# A minibinder for a Chryseolinea response regulator receiver domain

The binder covers a largely hydrophobic helical face of the target, a response regulator receiver domain from Chryseolinea, along with a neighboring strand and some acidic loop residues. It is a 69-residue helical miniprotein. All structures and binding effects here come from computation rather than measurement.

Target sequence: MTKEQKLDLVLLIDDDDVVNILNTIMLRQTGQVESILAIQSAEKALETLSTFQRENKWPALIFVDINMPGMDGWEFIDQFRENFSPYKQKCVICLLSSSLDPRDKQKATQSDMVDHYASKPLTKEVVHTLWKKYVDFVTT

Starting binder sequence: QRRSPEELARRLAALYRESVSEPEMYEELFEFLRASFPISVDEFDALSDEEKALHLVEYARREQERALQ

Predicted structure:
């Protein structure tokens, strides 16, 4: 049995602190995540990613809620493309929504920055799906 | 903007009560807490929903502190 790949860092971006708590516990229950960082604004998340870039550190998974005040999840994706596109192959990005709007699903399917689109709160099945995508990225 | 730990715990406990039709998610969260928290089953069962939720909030906060080191 080969050694199982662990997710060193998962980033949760959602303005709802209750949702961030629920997702943190769910991620911890998987046993596959080393560190979990929750951030309540897209702007702060971009600042944090800039810091990670300077520290030669990067998240394995990024979960970002679509509906946030100020900068929303789609604007976050636009800024990620503009500022961090060379780092895209180092992470898996999942958009989250409280309801699965077909328009957002279609847009997510067409985006080269978005790897998955799912409902809140996170489930073990979604985390496992993204873990597989991450393993494929880092072993290819 | 940021809620106090006690305010977060009250909201989590309220969501648990409101999710009677979806109890499996919150039961899994509380079972995780019971398995991870070093108290007896009797002591855990004596906690109110808000007290249980406060422990979940504190657990999540410790995860944030570890991630920021």
């Amino acid at each position: 049995m080969t050694k199982e790949q662990k997710l060193d860092l998962v980033l949760l971006i959602d303005d709802d602190d209750v949702v961030n708590i629920l997702n943190t516990i769910m991620l911890r229950q998987t046993g596959q995540v080393e560190s979990i960082l929750a951030i309540q604004s897209a702007e702060k998340a971009l600042e944090t990613l800039s810091t990670f870039q300077r520290e030669n550190k990067w998240p394995a998974l990024i979960f970002v809620d679509i509906n946030m005040p100020g900068m929303d999840g789609w604007e976050f994706i636009d800024q990620f493309r503009e500022n961090f596109s060379p780092y895209k192959q180092k992470c898996v990005i999942c958009l989250l929504s409280s309801s699965l709007d077909p328009r957002d699903k279609q847009k997510a399917t067409q985006s080269d920055m978005v790897d998955h689109y799912a409902s809140k709160p996170l489930t073990k099945e979604v985390v496992h799906t993204l873990w597989k995508k991450y393993v494929d990225f880092v072993t290819t | 903007q940021r809620r106090s730990p006690e305010e977060l715990a009250r909201r989590l406990a309220a969501l648990y009560r409101e999710s009677v039709s979806e109890p499996e998610m919150y039961e899994e969260l509380f079972e995780f807490l019971r398995a991870s928290f070093p108290i007896s089953v009797d002591e855990f069962d004596a906690l109110s929903d808000e007290e249980k939720a406060l422990h979940l909030v504190e657990y999540a906060r410790r995860e944030q502190e570890r991630a920021l080191q």

Each mutant is made from, and compared with, the current lead, which is initially the starting binder. Target residues are labeled as such; all others belong to the binder.

## 1. L12I

L12, in helix 1, packs against target L22. Were the binder to take on L12I, the predicted result would be a large improvement in binding, so this mutant becomes the current lead. I12 touches both target V18 and L22, and L29 gains target M26. Isoleucine may fit this hydrophobic patch better here, though these modest shifts hardly explain so large a gain.

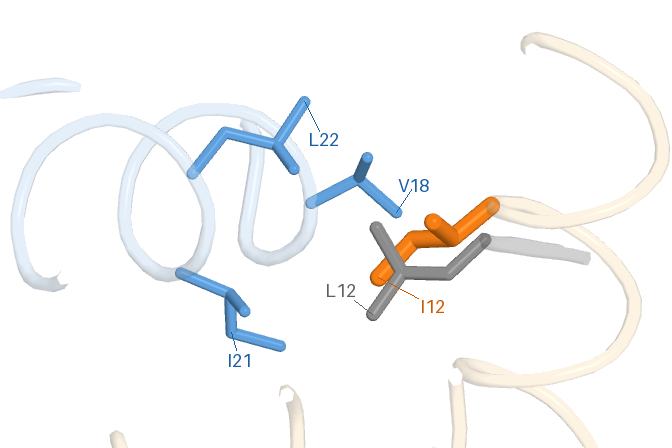
L12I beside target V18, I21 and L22, with the old side chain gray, the new one orange and target residues blue. Dashes in these pictures mark polar contacts in a single prediction; the text follows the consensus of the predictions, so the two can differ.

## 2. E22S + Y26N + E28R

Loop residue E22 has no steady contact. In helix 2, Y26 touches target L22, and E28 hydrogen-bonds to target Q29 through a backbone atom. The variant shows far poorer predicted binding and cannot be placed reliably on the target. Lost aromatic packing or the charge reversal could be responsible.

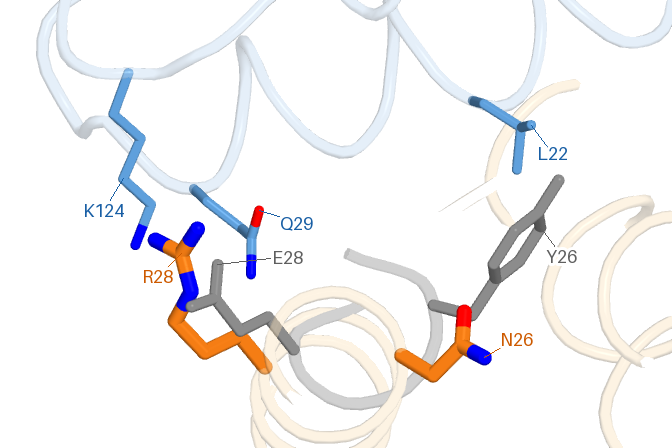
E28R and Y26N laid onto the earlier pose, near target L22, Q29 and K124.

## 3. Q64N

Q64, in helix 4, hydrogen-bonds to the backbone of target I36 and A38 and packs on target L37 and A38. Q64N seems to leave predicted affinity intact, and the current lead stays. The shorter amide keeps only the bond to target A38, which may be sufficient.

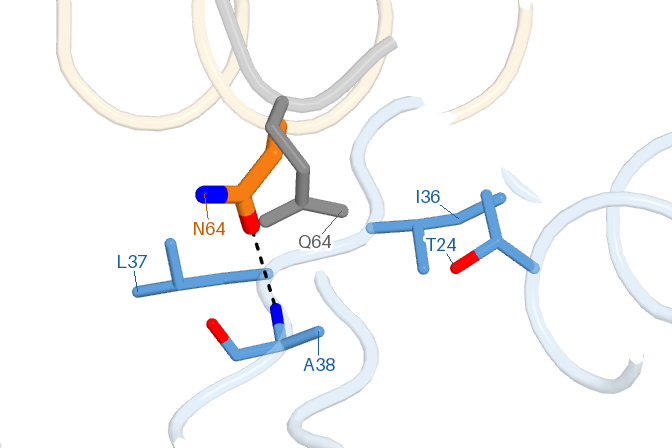
Q64N near target T24, I36, L37 and A38.

## 4. Y59F

Y59, in helix 4, lies against target I25 and R28. Judged against the current lead, Y59F confers essentially no change in computed binding and is set aside. F59 keeps the same contacts, suggesting that the hydroxyl contributes little.

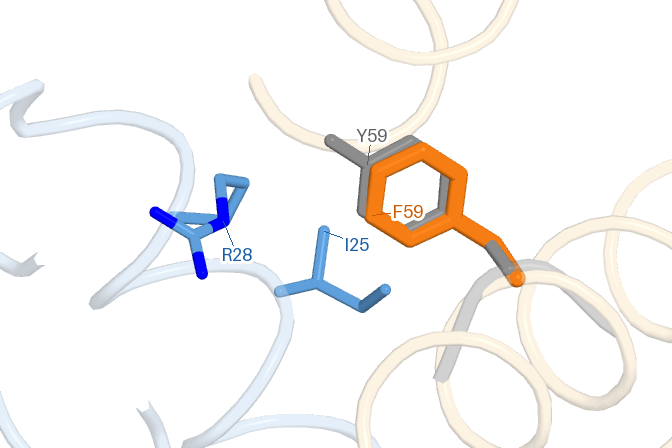
Y59F beside target I25 and R28.

## 5. Y26K + L29K + L56F

Y26 touches target L22, L29 touches target I25 and M26, and L56, in helix 4, also meets target I25. Bearing these changes, the binder is predicted to bind far less strongly, with no dependable pose. Charged lysines probably suit this greasy surface poorly, and phenylalanine may crowd it.

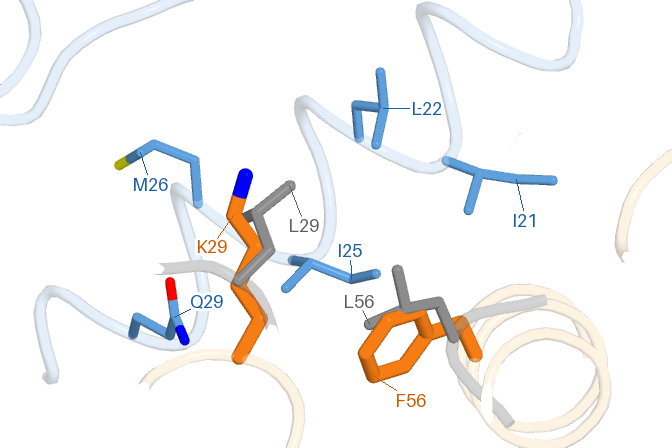
L29K and L56F near target L22, I25 and M26.

## 6. R3H + L8Y + F32Y

Loop residue R3 forms a salt bridge with target D17, and L8, in helix 1, packs on target D17 and I21. F32, in helix 2, covers target I25, R28 and Q29. Relative to the current lead, these changes make a far poorer binder in the model. Its placement is uncertain, so a weakened charge pair cannot be distinguished from ill-fitting tyrosines.

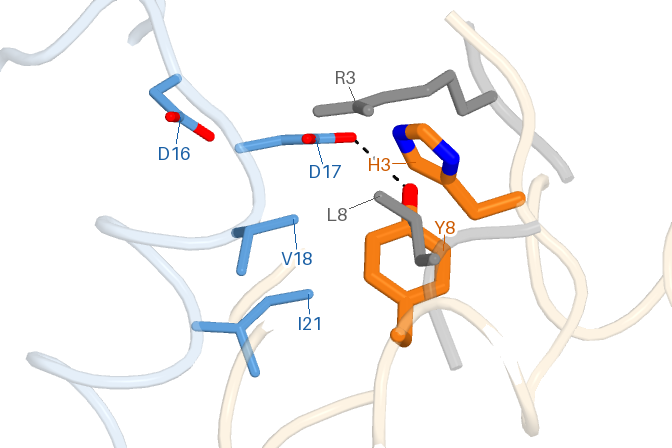
L8Y and R3H near target D17, V18 and I21.

## 7. Y26E + F32K + V57I

Y26 and F32 rest on the target helix, as does V57, which meets target I21 from helix 4. Were the binder to take on all three changes, the expected result would be a large loss of binding. No convincing complex emerges. Replacing aromatic rings with charges is a plausible cause, especially with lysine near target R28.

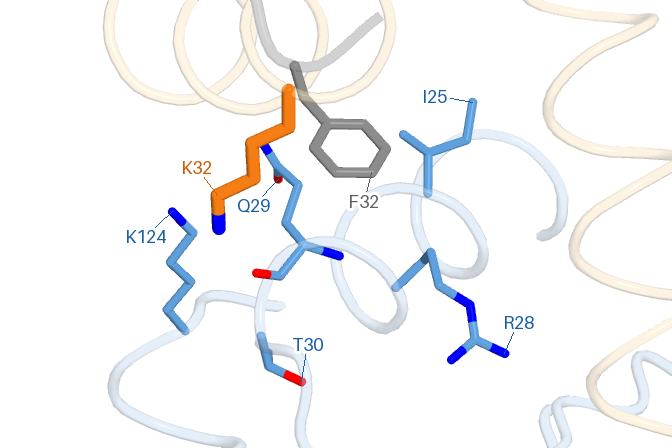
F32K laid onto the earlier pose, near target I25, R28 and Q29.

## 8. E28S + F32Y + Q64L

E28 and F32 both contact target Q29, while Q64 bonds to the target strand. This variant shows far poorer computed binding and no trustworthy orientation. Leucine's side chain cannot hydrogen-bond to the strand, though F32Y, shared with mutant 6, is also suspect.

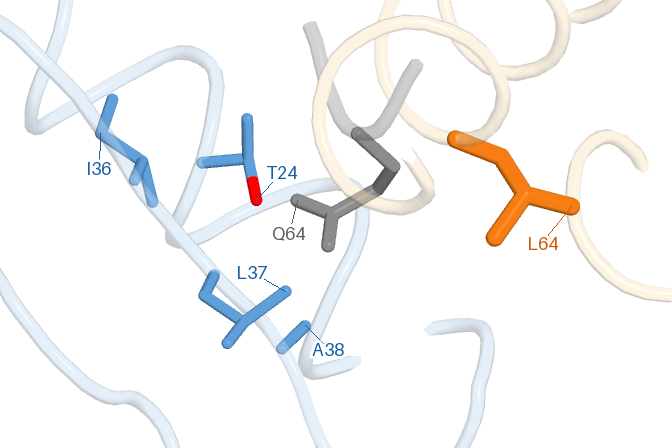
Q64L laid onto the earlier pose, near target I36, L37 and A38.

## 9. E22S + M25W + F32Q

E22 has no lasting contact, M25 in helix 2 touches target P121, and F32 spans target I25, R28 and Q29. The combination seems to diminish predicted affinity. W25 adds target L22, while Q32 hydrogen-bonds to target Q29 but loses target I25 and R28. The new bond may not repay the lost packing, although contacts shift elsewhere too.

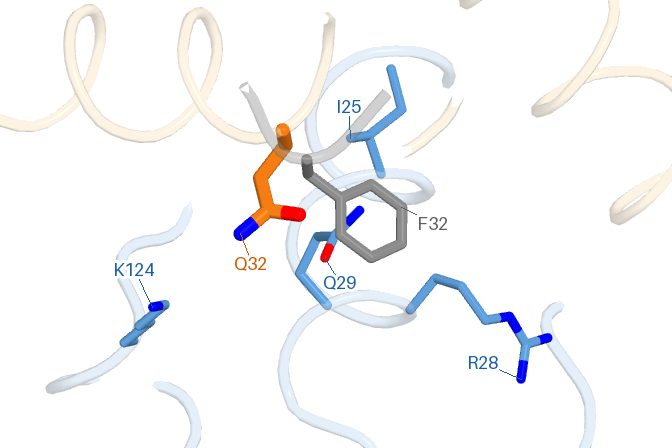
F32Q near target I25, R28 and Q29.

## 10. I12L + E22L + M25W

I12 packs on target V18 and L22, E22 has no steady partner, and M25 meets target P121. Judged against the current lead, this mutant confers greatly diminished binding in the model. L12 keeps the same partners, position 22 still has none, and W25 trades target P121 for M26. Tryptophan may be too bulky, but the change at 12 also undoes the earlier gain.

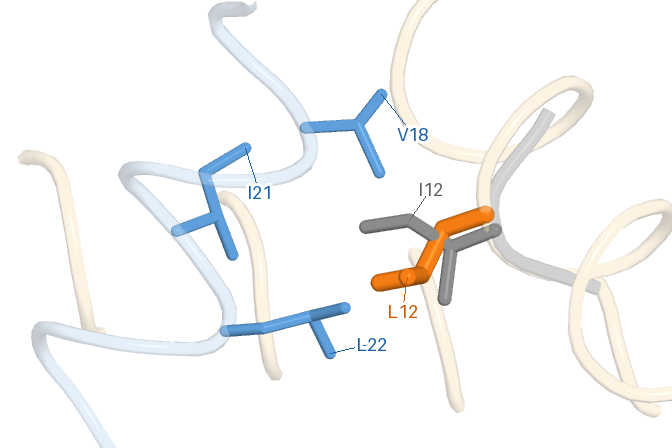
I12L beside target V18, I21 and L22.

## 11. F32T

F32 lays its ring across target I25, R28 and Q29. Bearing F32T, the binder is expected to bind less strongly. T32 retains target I25 and Q29 but no longer reaches target R28. This single change suggests that the broad ring provides coverage a small polar side chain cannot.

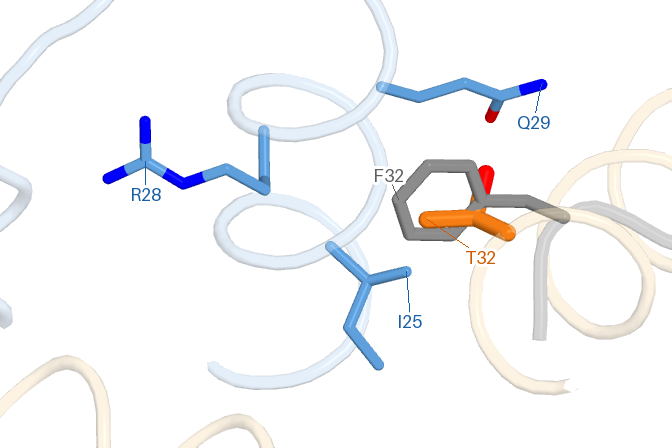
F32T near target I25, R28 and Q29.

## 12. I12F + L29I + L56M

These positions cover the target's hydrophobic face: I12 at V18 and L22, L29 at I25 and M26, and L56 at I25. Relative to the current lead, the mutant is a far poorer predicted binder. F12 gains target I21, but I29 loses target M26, and F32, V57 and A60 each give up packing. All the replacements are hydrophobic, so shape is the likely problem.

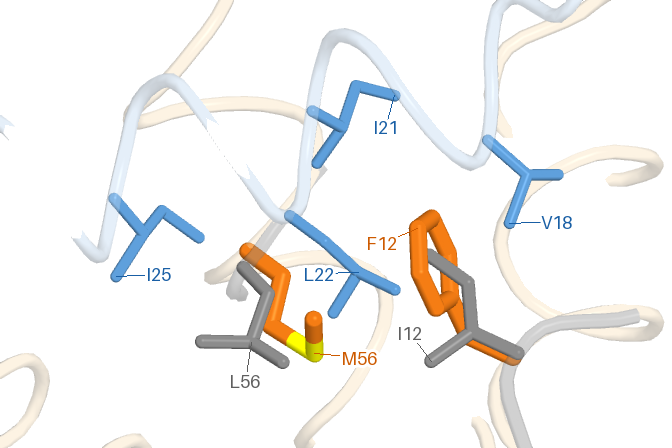
I12F and L56M near target V18, I21, L22 and I25.

## 13. Q64M

Q64 offers its amide to the backbone of target I36 and A38. Were the binder to take on Q64M, the computed result would be a loss of binding. M64 packs on target T24 and A38 but makes no hydrogen bonds. Since asparagine is tolerated, the amide appears to matter more than side-chain length.

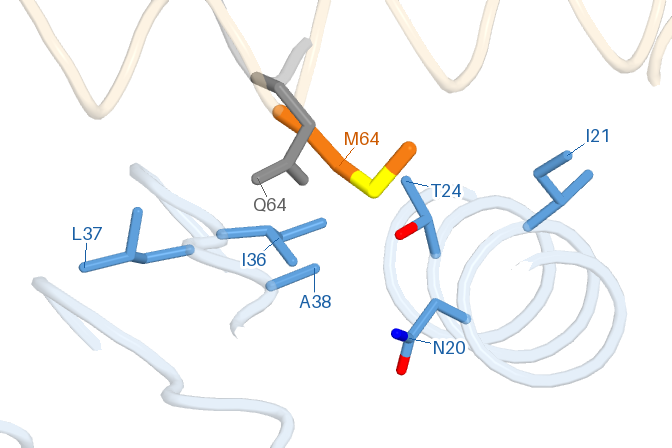
Q64M near target T24, I36, L37 and A38.

## 14. F32A + E63R + L68K

F32 covers target I25, R28 and Q29. In helix 4, E63 touches target T24 and forms a salt bridge with target R28, while L68 packs on target L37. The variant shows far poorer predicted binding, and its pose is unresolved. Removing the ring and turning the salt bridge into a repulsion could both contribute.

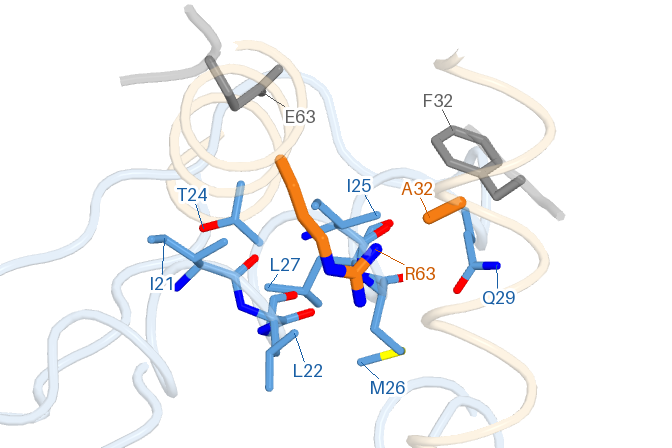
E63R and F32A laid onto the earlier pose, near target T24, I25 and Q29.

## 15. R3P + Y59F + Q64N

R3 pairs with target D17, Y59 packs on target I25 and R28, and Q64 bonds to the target strand. Together the changes seem to enhance predicted affinity, and this mutant becomes the current lead. P3 only grazes target D17, but R2 takes over the salt bridge and packs on target Q40. F59 and N64 behave as they did singly. Proline may steer R2 into place, although R3P is never tested alone.

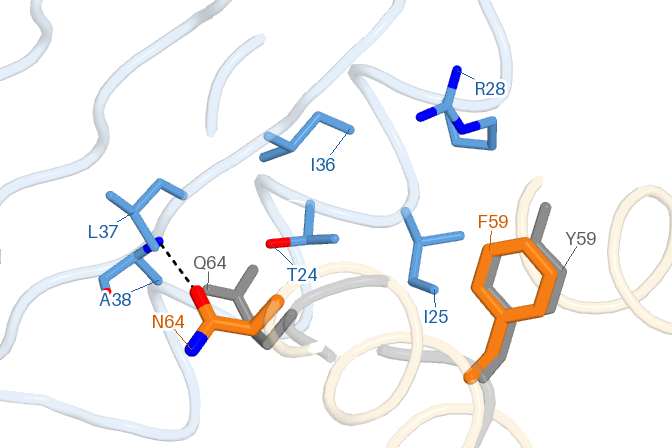
Q64N and Y59F near target I25, R28 and A38.

## 16. I12L + E22L + L33V

I12 now packs on target V18 and I21, E22 just brushes target P121, and L33, in helix 2, has no steady contact. Judged against the current lead, the combination confers improved computed binding and is carried forward. L12 reaches target V18, I21 and L22, V33 meets target I25, and position 22 has no stable partner. Fuller hydrophobic coverage may explain the gain. Mutant 10 also carries I12L + E22L, so their effect probably depends on the surrounding changes.

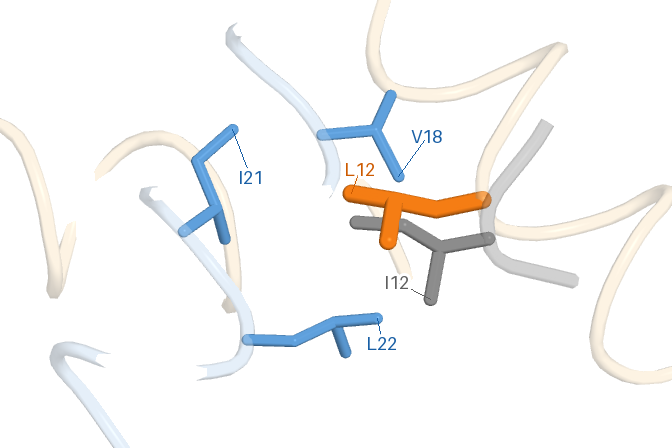
I12L beside target V18, I21 and L22.

## 17. Y26M

Y26 now makes only glancing contact with target L22. Bearing Y26M, the binder is predicted to bind with about unchanged strength, so the current lead stays. M26 is similarly peripheral, and L29 regains target M26. A ring appears unnecessary here.

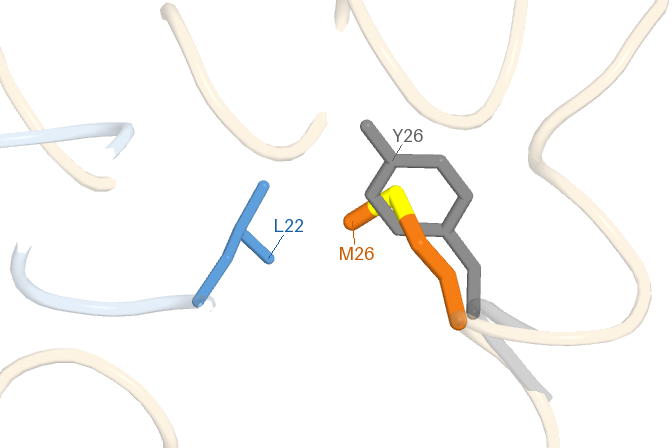
Y26M near target L22.

## What the target asks of a binder

The best design is mutant 16, which carries R3P + E22L + L33V + Y59F + Q64N, with position 12 back to leucine. Its interface is modelled with confidence, and its predicted binding is far better than that of the starting binder.

Final binder sequence: QRPSPEELARRLAALYRESVSLPEMYEELFEFVRASFPISVDEFDALSDEEKALHLVEFARRENERALQ

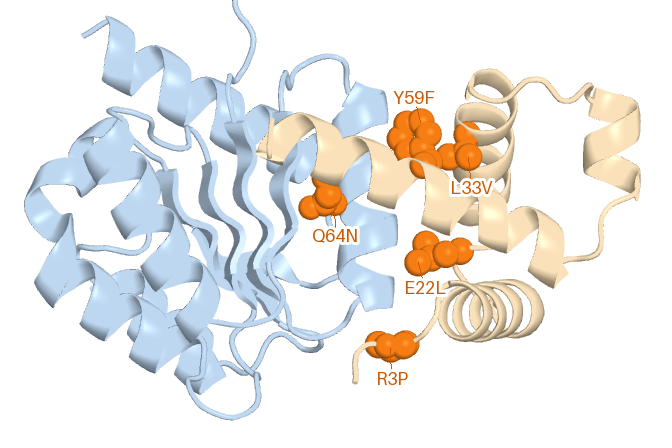
The whole final complex, with the target pale blue, the binder pale orange and side chains that differ from the start as orange spheres.

The predictions favor closely fitted hydrophobic side chains over target V18, I21, L22 and I25, supplied by L8, L12, L29, V33, L56, V57 and A60. Either leucine or isoleucine can serve at 12, depending on context. Phenylalanine suits position 32 beside target R28 and Q29, and either tested ring works at 59. Position 64 favors an amide that bonds to the backbone of target A38.

At the rim, the favored model pairs R2 with target D17, R11 with target D16 and E63 with target R28, while M25 covers target P121 and A67 and L68 cover target L37.

Single changes argue against threonine at 32 and methionine at 64. Combined changes suggest, less certainly, avoiding charges on the hydrophobic face, a positive charge at 63, and bulkier residues at 8, 12, 25 or 56.